# Mutating a minibinder against a bacterial GIY-YIG domain

The starting design is a 92-residue helical minibinder that lays its first two helices against the target, a bacterial GIY-YIG domain-containing protein. Nothing is measured in a lab: structures and outcomes alike are computed.

Target: MASLKDIDNLVLRFSLEYRRAELPPIRRSEIYSLFSDKSIVPNAKLYWPETWPNSGERGVYAIFSRGKVLYIGKASLQDLGYRVGSYFMYSPDRKSAIPKSGHTWSQQPTSIVTWAVPKELFFEASALEEFLIFNLNSQLPDNTVGKAT

Starting binder: MSEFEKRLKFMFSLFGLIEKEDKRLRASKNYFEYSQIAFDHDERAEAMYDSGESKASLVAEAEAFIRELREKFPDDPDIQELADMVEEIVRQ

Folding the sequences together gives this model.
């Protein structure tokens, strides 16, 4: 499974190979922990139930378990906060965000990171998502239905 | 308008509405069930849009969403109001 560093390296490569240099840079968020307890996710700077990272922006999100990426998705026609938030609900003890019952995950999600693109360039979200999924391939266990071929 | 522009305007209108109304619907007692249905609809519609499905196909998916909201939440006026607004977008 891929790491945050693997994704950051690919985002940098996407930027250098395909983006015009004068465009605003893609903005990576801090690590957002799905747990209120600040000791659970190393290196997190944001914690449930704080506002989702880059919530008013468009872009790409990655959902992690224990520092390894499970899933990459995009928010091109809707805001990142809406798209990311739609995956989760309160845990019974209300101390964490857990997947909604209709969502199957290979491991429990623990953290989120987002990469924002300029809102007027919302199409970049789709392009970046496709680039990341193509290059990470089978390292994305929960993107897997039909995408690894 | 081109087919590209028709498809894009429809999706912006539909997804913009759903996103905006989600804030209002969080107060509904039915929100958790509604939000799962909306998530599934958003996922299907976005996948159809990304794969190049026609506006007519995207409209049909929105119509299925309306039907599900009416069937599952007949006594929730806030969710029925969303269904009415989506129906208006579908008709233009």
């Amino acid at each position: 499974m891929a790491s945050l560093k693997d994704i950051d390296n690919l985002v940098l490569r996407f930027s250098l190979e395909y983006r015009r240099a004068e465009l605003p840079p893609i903005r990576r968020s801090e690590i957002y922990s799905l747990f209120s307890d600040k000791s659970i996710v190393p290196n997190a700077k944001l914690y449930w139930p704080e506002t989702w990272p880059n919530s008013g922006e468009r872009g790409v999100y990655a959902i992690f378990s224990r520092g390894k990426v499970l899933y990459i998705g995009k928010a091109s026609l809707q805001d990142l906060g809406y798209r990311v938030g739609s995956y989760f609900m309160y845990s019974p003890d209300r101390k964490s965000a857990i997947p909604k019952s209709g969502h199957t995950w290979s491991q429990q999600p623990t953290s989120i990171v987002t990469w924002a693109v300029p809102k007027e360039l919302f199409f970049e979200a789709s392009a970046l998502e496709e680039f990341l999924i193509f290059n990470l391939n089978s390292q994305l266990p929960d993107n897997t239905v039909g995408k690894a071929t | 308008m081109s087919e590209f522009e028709k498809r894009l305007k429809f999706m912006f209108s539909l997804f913009g509405l759903i996103e905006k109304e989600d804030k209002r619907l969080r107060a509904s007692k039915n929100y958790f069930e509604y939000s799962q249905i909306a998530f599934d609809h958003d996922e299907r519609a976005e996948a159809m849009y990304d794969s190049g499905e026609s506006k007519a196909s995207l409209v049909a998916e929105a119509e299925a969403f309306i039907r599900e909201l009416r069937e599952k939440f007949p006594d929730d006026p806030d969710i029925q109001e969303l269904a009415d607004m989506v129906e208006e977008i579908v008709r233009q």

Helix 1 rests mostly hydrophobic side chains on target Leu77, Phe122 and Phe123, and reaches Gln78, Asp79 and Tyr82. Helix 2 forms salt bridges with target Lys74 and Arg83 and sets a phenylalanine against Ser86, Tyr87 and His103. Each mutant alters the binder and is compared with the reference, the best design so far.

## Mutant 1

Q: Binder Leu8 packs against target Phe122, Gln36 hydrogen-bonds to target His103, and Asp42 to target Gln78 and Tyr82. Is p.Leu8Phe/p.Gln36Trp/p.Asp42Val predicted to be the better binder?

A: No, it is predicted far worse, and the starting design stays. No reliable docking emerges. Valine cannot make the aspartate's hydrogen bonds, and the larger rings may crowd the interface.

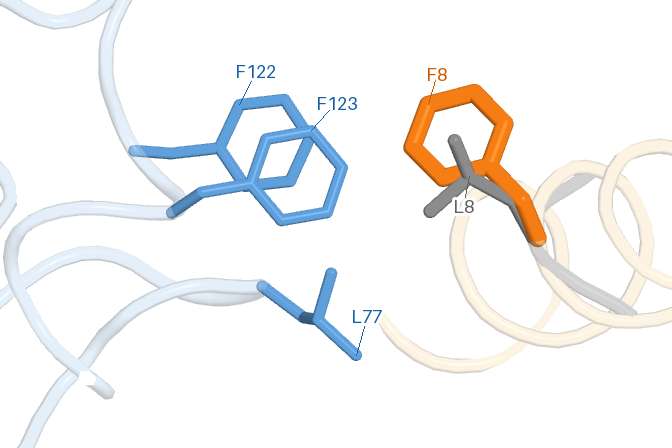
Binder p.Leu8Phe, overlaid on the reference pose near target Leu77, Phe122 and Phe123, with the old side chain gray, the new orange and target residues blue. Dashes in these pictures mark polar contacts in a single prediction; some don't hold up in repeat predictions, and the text doesn't count them.

## Mutant 2

Q: Binder Asp42 bonds to target Gln78 and Tyr82, while Tyr49 leans on target Leu77. Would p.Asp42Asn/p.Tyr49Phe lose grip?

A: Yes, its predicted grip loosens greatly, so it is dropped. Phe49 still meets Leu77 and Asn42 keeps the Tyr82 bond, but only packs against Gln78. Binder Glu46 stops packing on target Lys74. The missing charge or hydroxyl could be responsible.

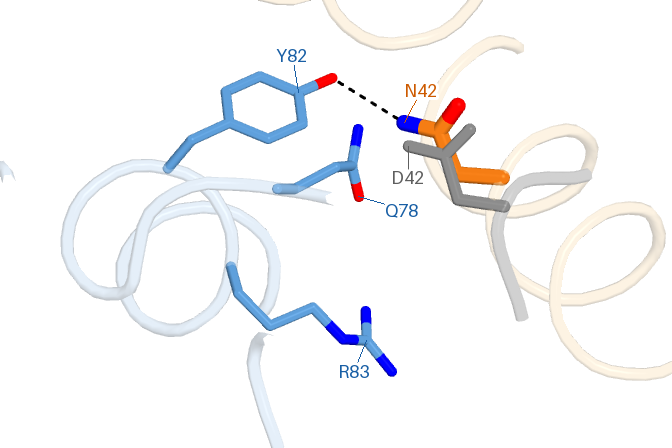
Binder p.Asp42Asn beside target Gln78, Tyr82 and Arg83.

## Mutant 3

Q: In helix 1, Lys9 has no steady partner, and Phe12 touches target Leu77 and Phe122. Would p.Lys9Glu/p.Phe12Arg hurt binding?

A: No, it is predicted to help, and becomes the reference. Arg12 touches only Phe122, Glu9 stays free, and binder Phe4 leaves target Phe123. Fewer contacts do not explain a gain; perhaps Glu9 and Arg12, a turn apart, pair up and steady the helix.

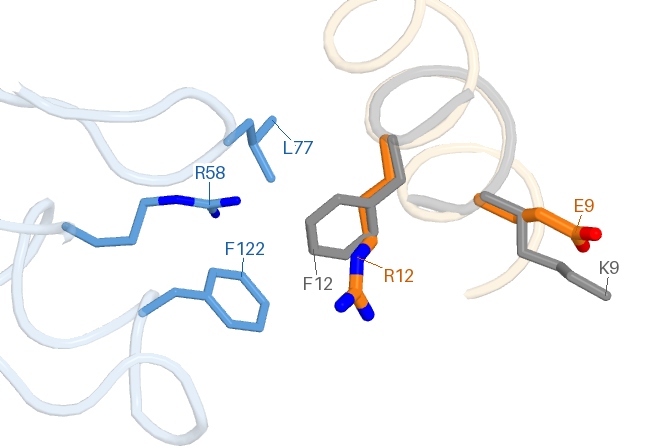
Binder p.Lys9Glu/p.Phe12Arg with target Arg58, Leu77 and Phe122.

## Mutant 4

Q: In helix 2, Asp40 makes no lasting contact, and Tyr49 rests on target Leu77. Does p.Asp40Tyr/p.Tyr49Ile raise, lower or preserve binding?

A: It sharply lowers predicted binding and is discarded. The binder finds no dependable placement. Isoleucine may cover Leu77 less well than tyrosine, though the bulk added at 40 could also matter.

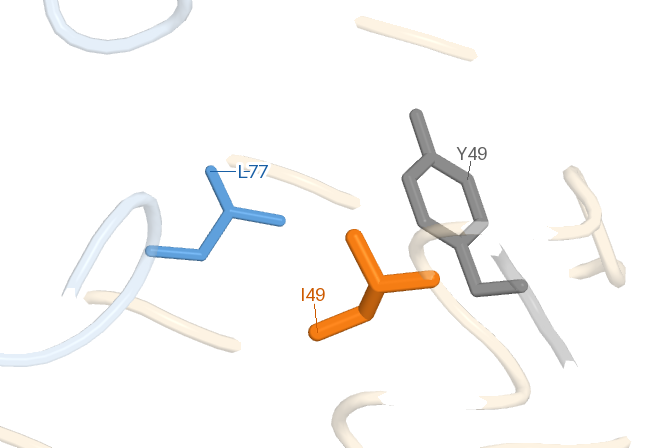
Binder p.Tyr49Ile beside target Leu77.

## Mutant 5

Q: Binder Leu8 meets target Phe122, and Phe39 meets target Ser86, Tyr87 and His103. Glu19 lies against target Gln78, Tyr82 and the like-charged Asp79, bonding to the latter's backbone. With p.Leu8Tyr/p.Glu19Leu/p.Phe39Tyr swapped in, does the binder hold differently?

A: Yes, it loses much of its predicted hold, and the reference stands. It docks another way: Tyr8 meets target Phe14, Tyr18, Phe123 and Ala127 and bonds to Glu124, Leu19 touches target Glu120 and Leu121, and Tyr39 has no steady partner. Changing three contacts at once probably undermines the original seating.

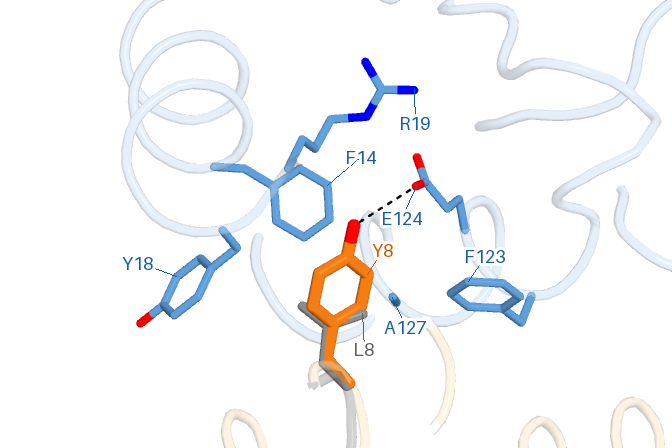
Binder p.Leu8Tyr near target Phe14, Tyr18, Phe123 and Glu124, with the old binder overlaid on the new pose.

## Mutant 6

Q: Binder Phe15 covers target Leu77 and Gln78, with a backbone hydrogen bond to the latter. Ile18 grazes target Tyr82, and Ala47 has no regular contact. Does p.Phe15Lys/p.Ile18Asp/p.Ala47Val retain less affinity than the reference?

A: Yes, far less is predicted, and it is set aside. No convincing complex forms, plausibly because charges replace hydrophobic side chains facing Leu77 and Tyr82.

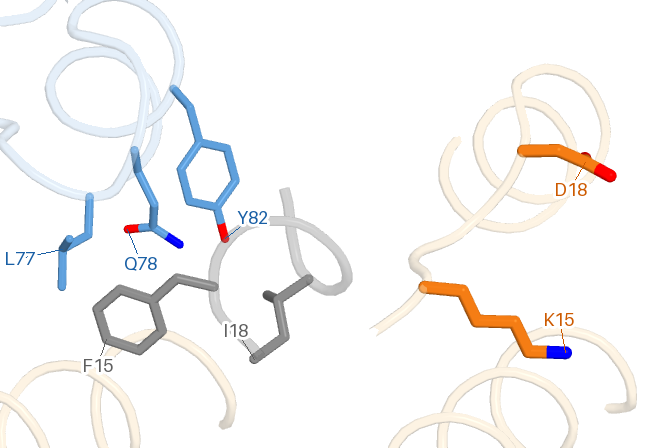
Binder p.Phe15Lys/p.Ile18Asp, overlaid on the reference pose near target Leu77, Gln78 and Tyr82.

## Mutant 7

Q: Binder Gln36 now hydrogen-bonds to target Ser101, and Asp42 to target Tyr82. Is p.Gln36Lys/p.Asp42Asn predicted to be the better binder?

A: No, it is predicted much worse and goes no further. Its placement is uncertain. Both mutations add positive charge near target Arg83 and Lys100, which may be unwelcome. Asn42 also appears in mutant 2, but never alone.

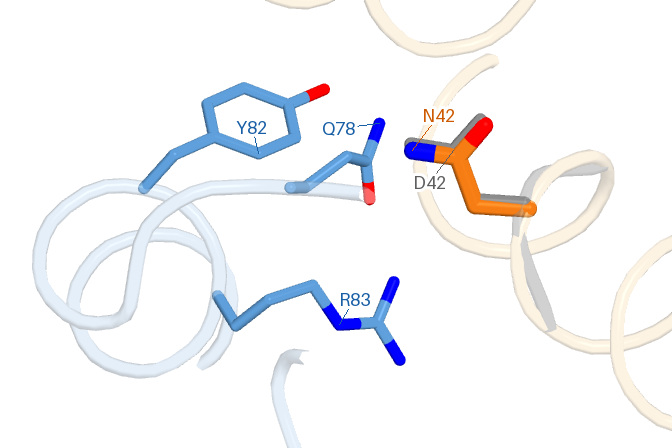
Binder p.Asp42Asn, overlaid on the reference pose near target Gln78, Tyr82 and Arg83.

## Mutant 8

Q: Binder Ile18 brushes target Tyr82, and Gln36 bonds to target Ser101. Would p.Ile18Arg/p.Gln36Arg lose grip?

A: Yes, its modelled grip is far looser, and it is not kept. Arg18 bonds to Tyr82 and binder Asp42 to target Gln78, but Arg36 finds no partner. Binder Phe15 loses its backbone bond to Gln78, while Glu19 and Phe32 stop packing on target Asp79 and Met89, respectively. Arginine may suit the loop carrying target Lys100 poorly.

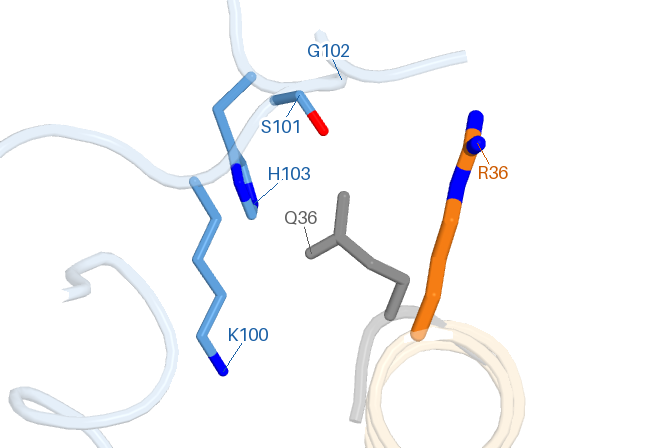
Binder p.Gln36Arg near target Lys100, Ser101, Gly102 and His103.

## Mutant 9

Q: Binder Met11 lies on target Leu77, while Asp40 has no steady contact. Would p.Met11Ile/p.Asp40Asn hurt binding?

A: Yes, it is predicted to hurt, so the reference remains. Ile11 still touches Leu77 and Asn40 stays free, but binder Leu8 slips off target Phe122. The stiffer, branched isoleucine may disturb neighboring packing.

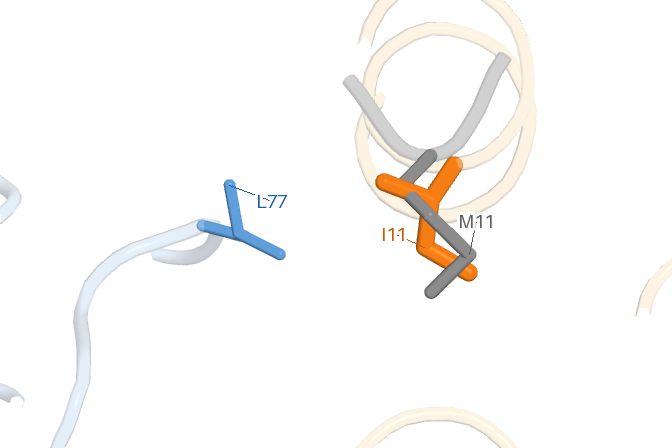
Binder p.Met11Ile beside target Leu77.

## Mutant 10

Q: Binder Glu19 touches target Gln78, Asp79 and Tyr82, bonding to Asp79's backbone despite their like charges. Glu46 packs on target Lys74 and forms a salt bridge with target Arg83; Ser51 is unengaged. Does p.Glu19Gln/p.Glu46Asn/p.Ser51Ala raise, lower or preserve binding?

A: It raises predicted binding and becomes the reference. Gln19 bonds to both the backbone and side chain of Asp79, still touching Tyr82. Asn46 trades its old contacts for a bond to Gln78, and Ala51 stays free. Binder Asp42 gains a Gln78 bond and Tyr82 packing, while Phe15 loses its backbone bond. Replacing repulsion with a hydrogen bond is a likely help, though no mutation is isolated.

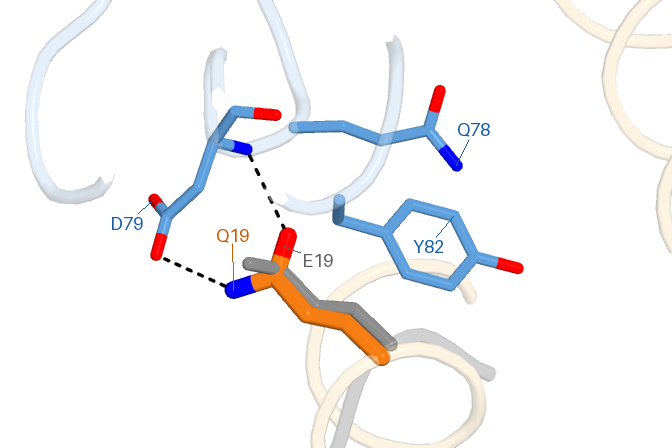
Binder p.Glu19Gln with target Gln78, Asp79 and Tyr82.

## Mutant 11

Q: Neither Asn30 in helix 2 nor Lys55 in helix 3 steadily touches the target. With p.Asn30Asp/p.Lys55Tyr swapped in, does the binder hold differently?

A: Yes, its predicted hold is much weaker, and it is dropped. Neither new residue makes contact, yet the pose shifts and binder Ser35 loses its bond to target Lys100. The cause is unclear and presumably indirect.

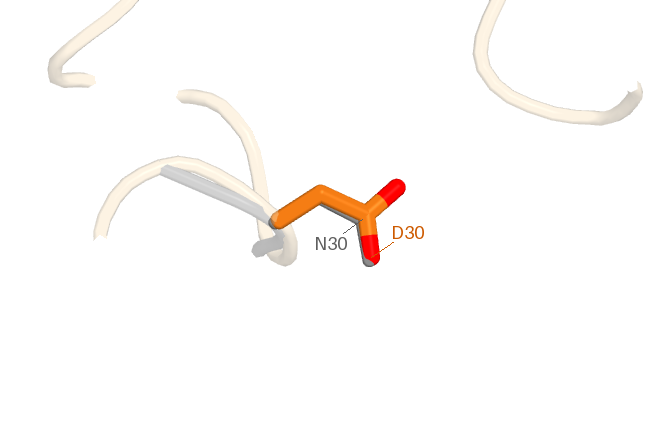
Binder p.Asn30Asp, with the old binder overlaid on the new pose and no target residue near enough to draw.

## Mutant 12

Q: Binder Gln36 now bonds to target His103, Glu43 pairs with target Arg83, and Tyr49 covers target Leu77. Does p.Gln36Ala/p.Glu43Asp/p.Tyr49Leu retain less affinity than the reference?

A: Yes, far less is expected, and the reference stands. Asp43 keeps the salt bridge, but Ala36 loses contact and Leu49 only skims Leu77. Binder Leu8 replaces Met11 on Leu77, Asp42 leaves target Tyr82 for Arg83, and Asp50 nears the like-charged target Glu129. Three shorter side chains probably leave helix 2 poorly supported.

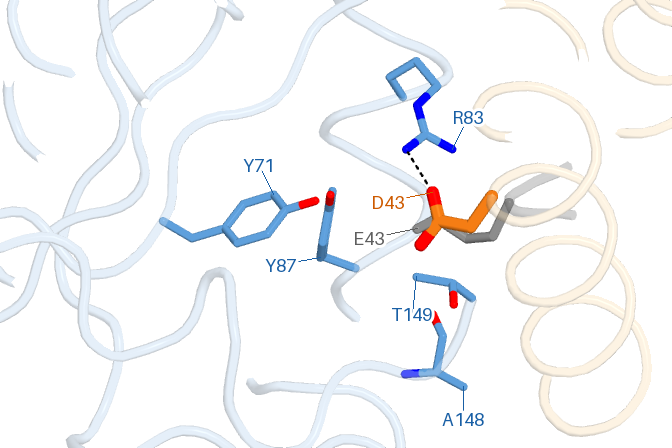
Binder p.Glu43Asp near target Tyr71, Arg83 and Tyr87.

## Mutant 13

Q: Binder Lys29 in a loop, Asn30 at the start of helix 2 and Ser57 in helix 3 all lack steady target contacts. Is p.Lys29Pro/p.Asn30Asp/p.Ser57Ala predicted to be the better binder?

A: Yes, it is predicted better and becomes the reference. The new residues also stay clear, but binder Gln36 gains a bond to target Ser101's backbone. Proline and aspartate often stabilize a helix's beginning, which could position Gln36. Asp30 also appears in mutant 11, so its effect may depend on the accompanying mutations.

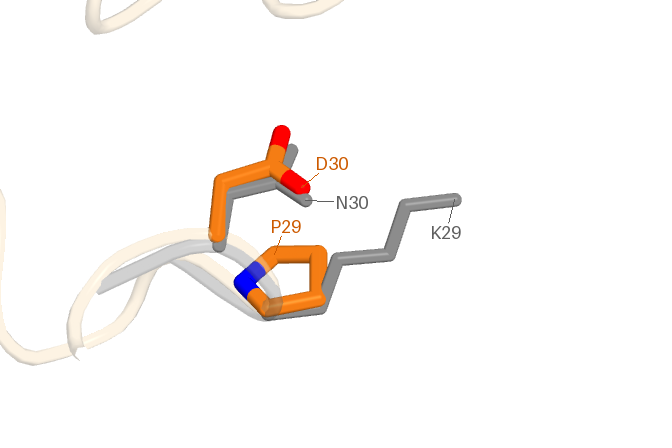
Binder p.Lys29Pro/p.Asn30Asp, with no target residue near enough to draw.

## Mutant 14

Q: Binder Gln19 bonds twice to target Asp79 and touches Tyr82, Asn46 bonds to target Gln78, and Glu88 in helix 4 is unengaged. Would p.Gln19Glu/p.Asn46Glu/p.Glu88Ala lose grip?

A: Yes, its predicted grip loosens greatly, so it is discarded. Glu46 regains target Lys74 and Arg83, Glu19 again puts its charge beside Asp79, and Ala88 stays free. Binder Arg12 picks up target Phe122, but Gln36 loses its bond to target Ser101 and Asp42 its Tyr82 packing. Together with mutant 10, this suggests the two amides beat the two glutamates, without showing which matters more.

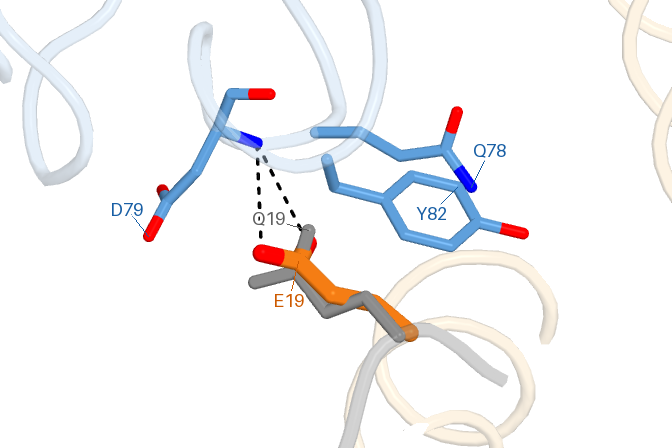
Binder p.Gln19Glu with target Gln78, Asp79 and Tyr82.

## Mutant 15

Q: Binder Phe39 nestles against target Ser86, Tyr87 and His103, and Glu43 pairs with target Arg83. Would p.Phe39Leu/p.Glu43Asp hurt binding?

A: Yes, it is predicted to hurt badly, and is not kept. Both residues retain their partners, though binder Gln36 loses its bond to target Ser101's backbone. The contacts explain little; smaller side chains may fit the same partners less snugly.

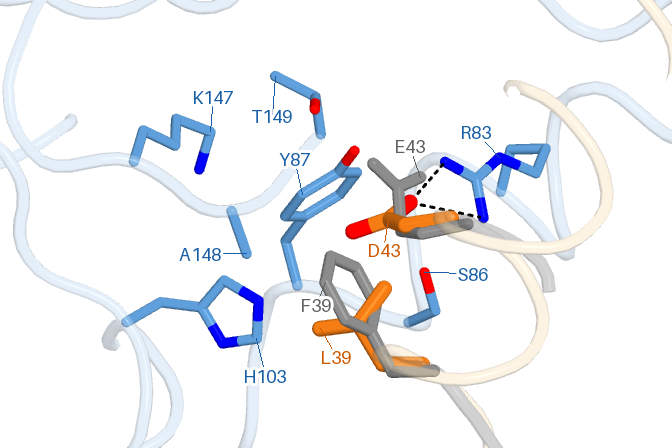
Binder p.Phe39Leu/p.Glu43Asp near target Arg83, Ser86, Tyr87 and His103.

## What this target wants

The best design is mutant 13, which also carries the mutations of mutants 3 and 10. It is predicted to bind far better than the start, with a confidently modelled interface.

Final binder: MSEFEKRLEFMRSLFGLIQKEDKRLRASPDYFEYSQIAFDHDERANAMYDAGESKAALVAEAEAFIRELREKFPDDPDIQELADMVEEIVRQ

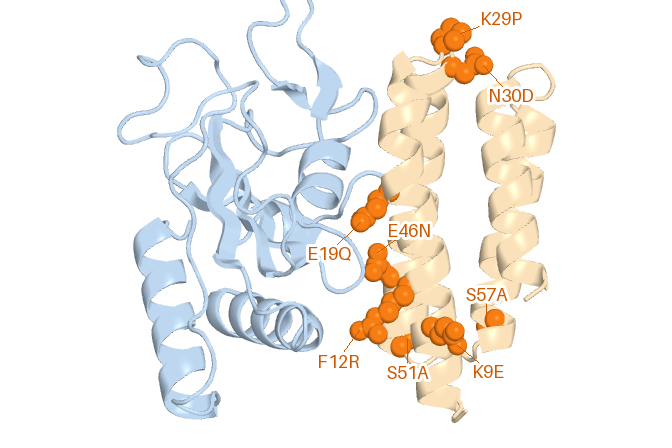
The final complex, with the target pale blue, the binder pale orange and side chains that differ from the start as orange spheres.

The predictions favor hydrophobic cover from binder Met11, Phe15 and Tyr49 on target Leu77, Leu8 on Phe122, Phe32 on Met89, and Phe39 against Ser86, Tyr87 and His103.

They favor neutral amides at binder positions 19, 36 and 46, bonding respectively to target Asp79, the Ser101–His103 loop and Gln78. Acids suit other sites: binder Asp42 bonds to target Gln78 and Tyr82, Glu43 pairs with Arg83, and Asp50 with Lys74.

They disfavor restoring glutamates at binder positions 19 and 46, adding positive charge at 15 or 36, removing the charge at 42, and shrinking 39, 43 or 49. Because every mutant combines mutations, these preferences for individual positions remain inferences.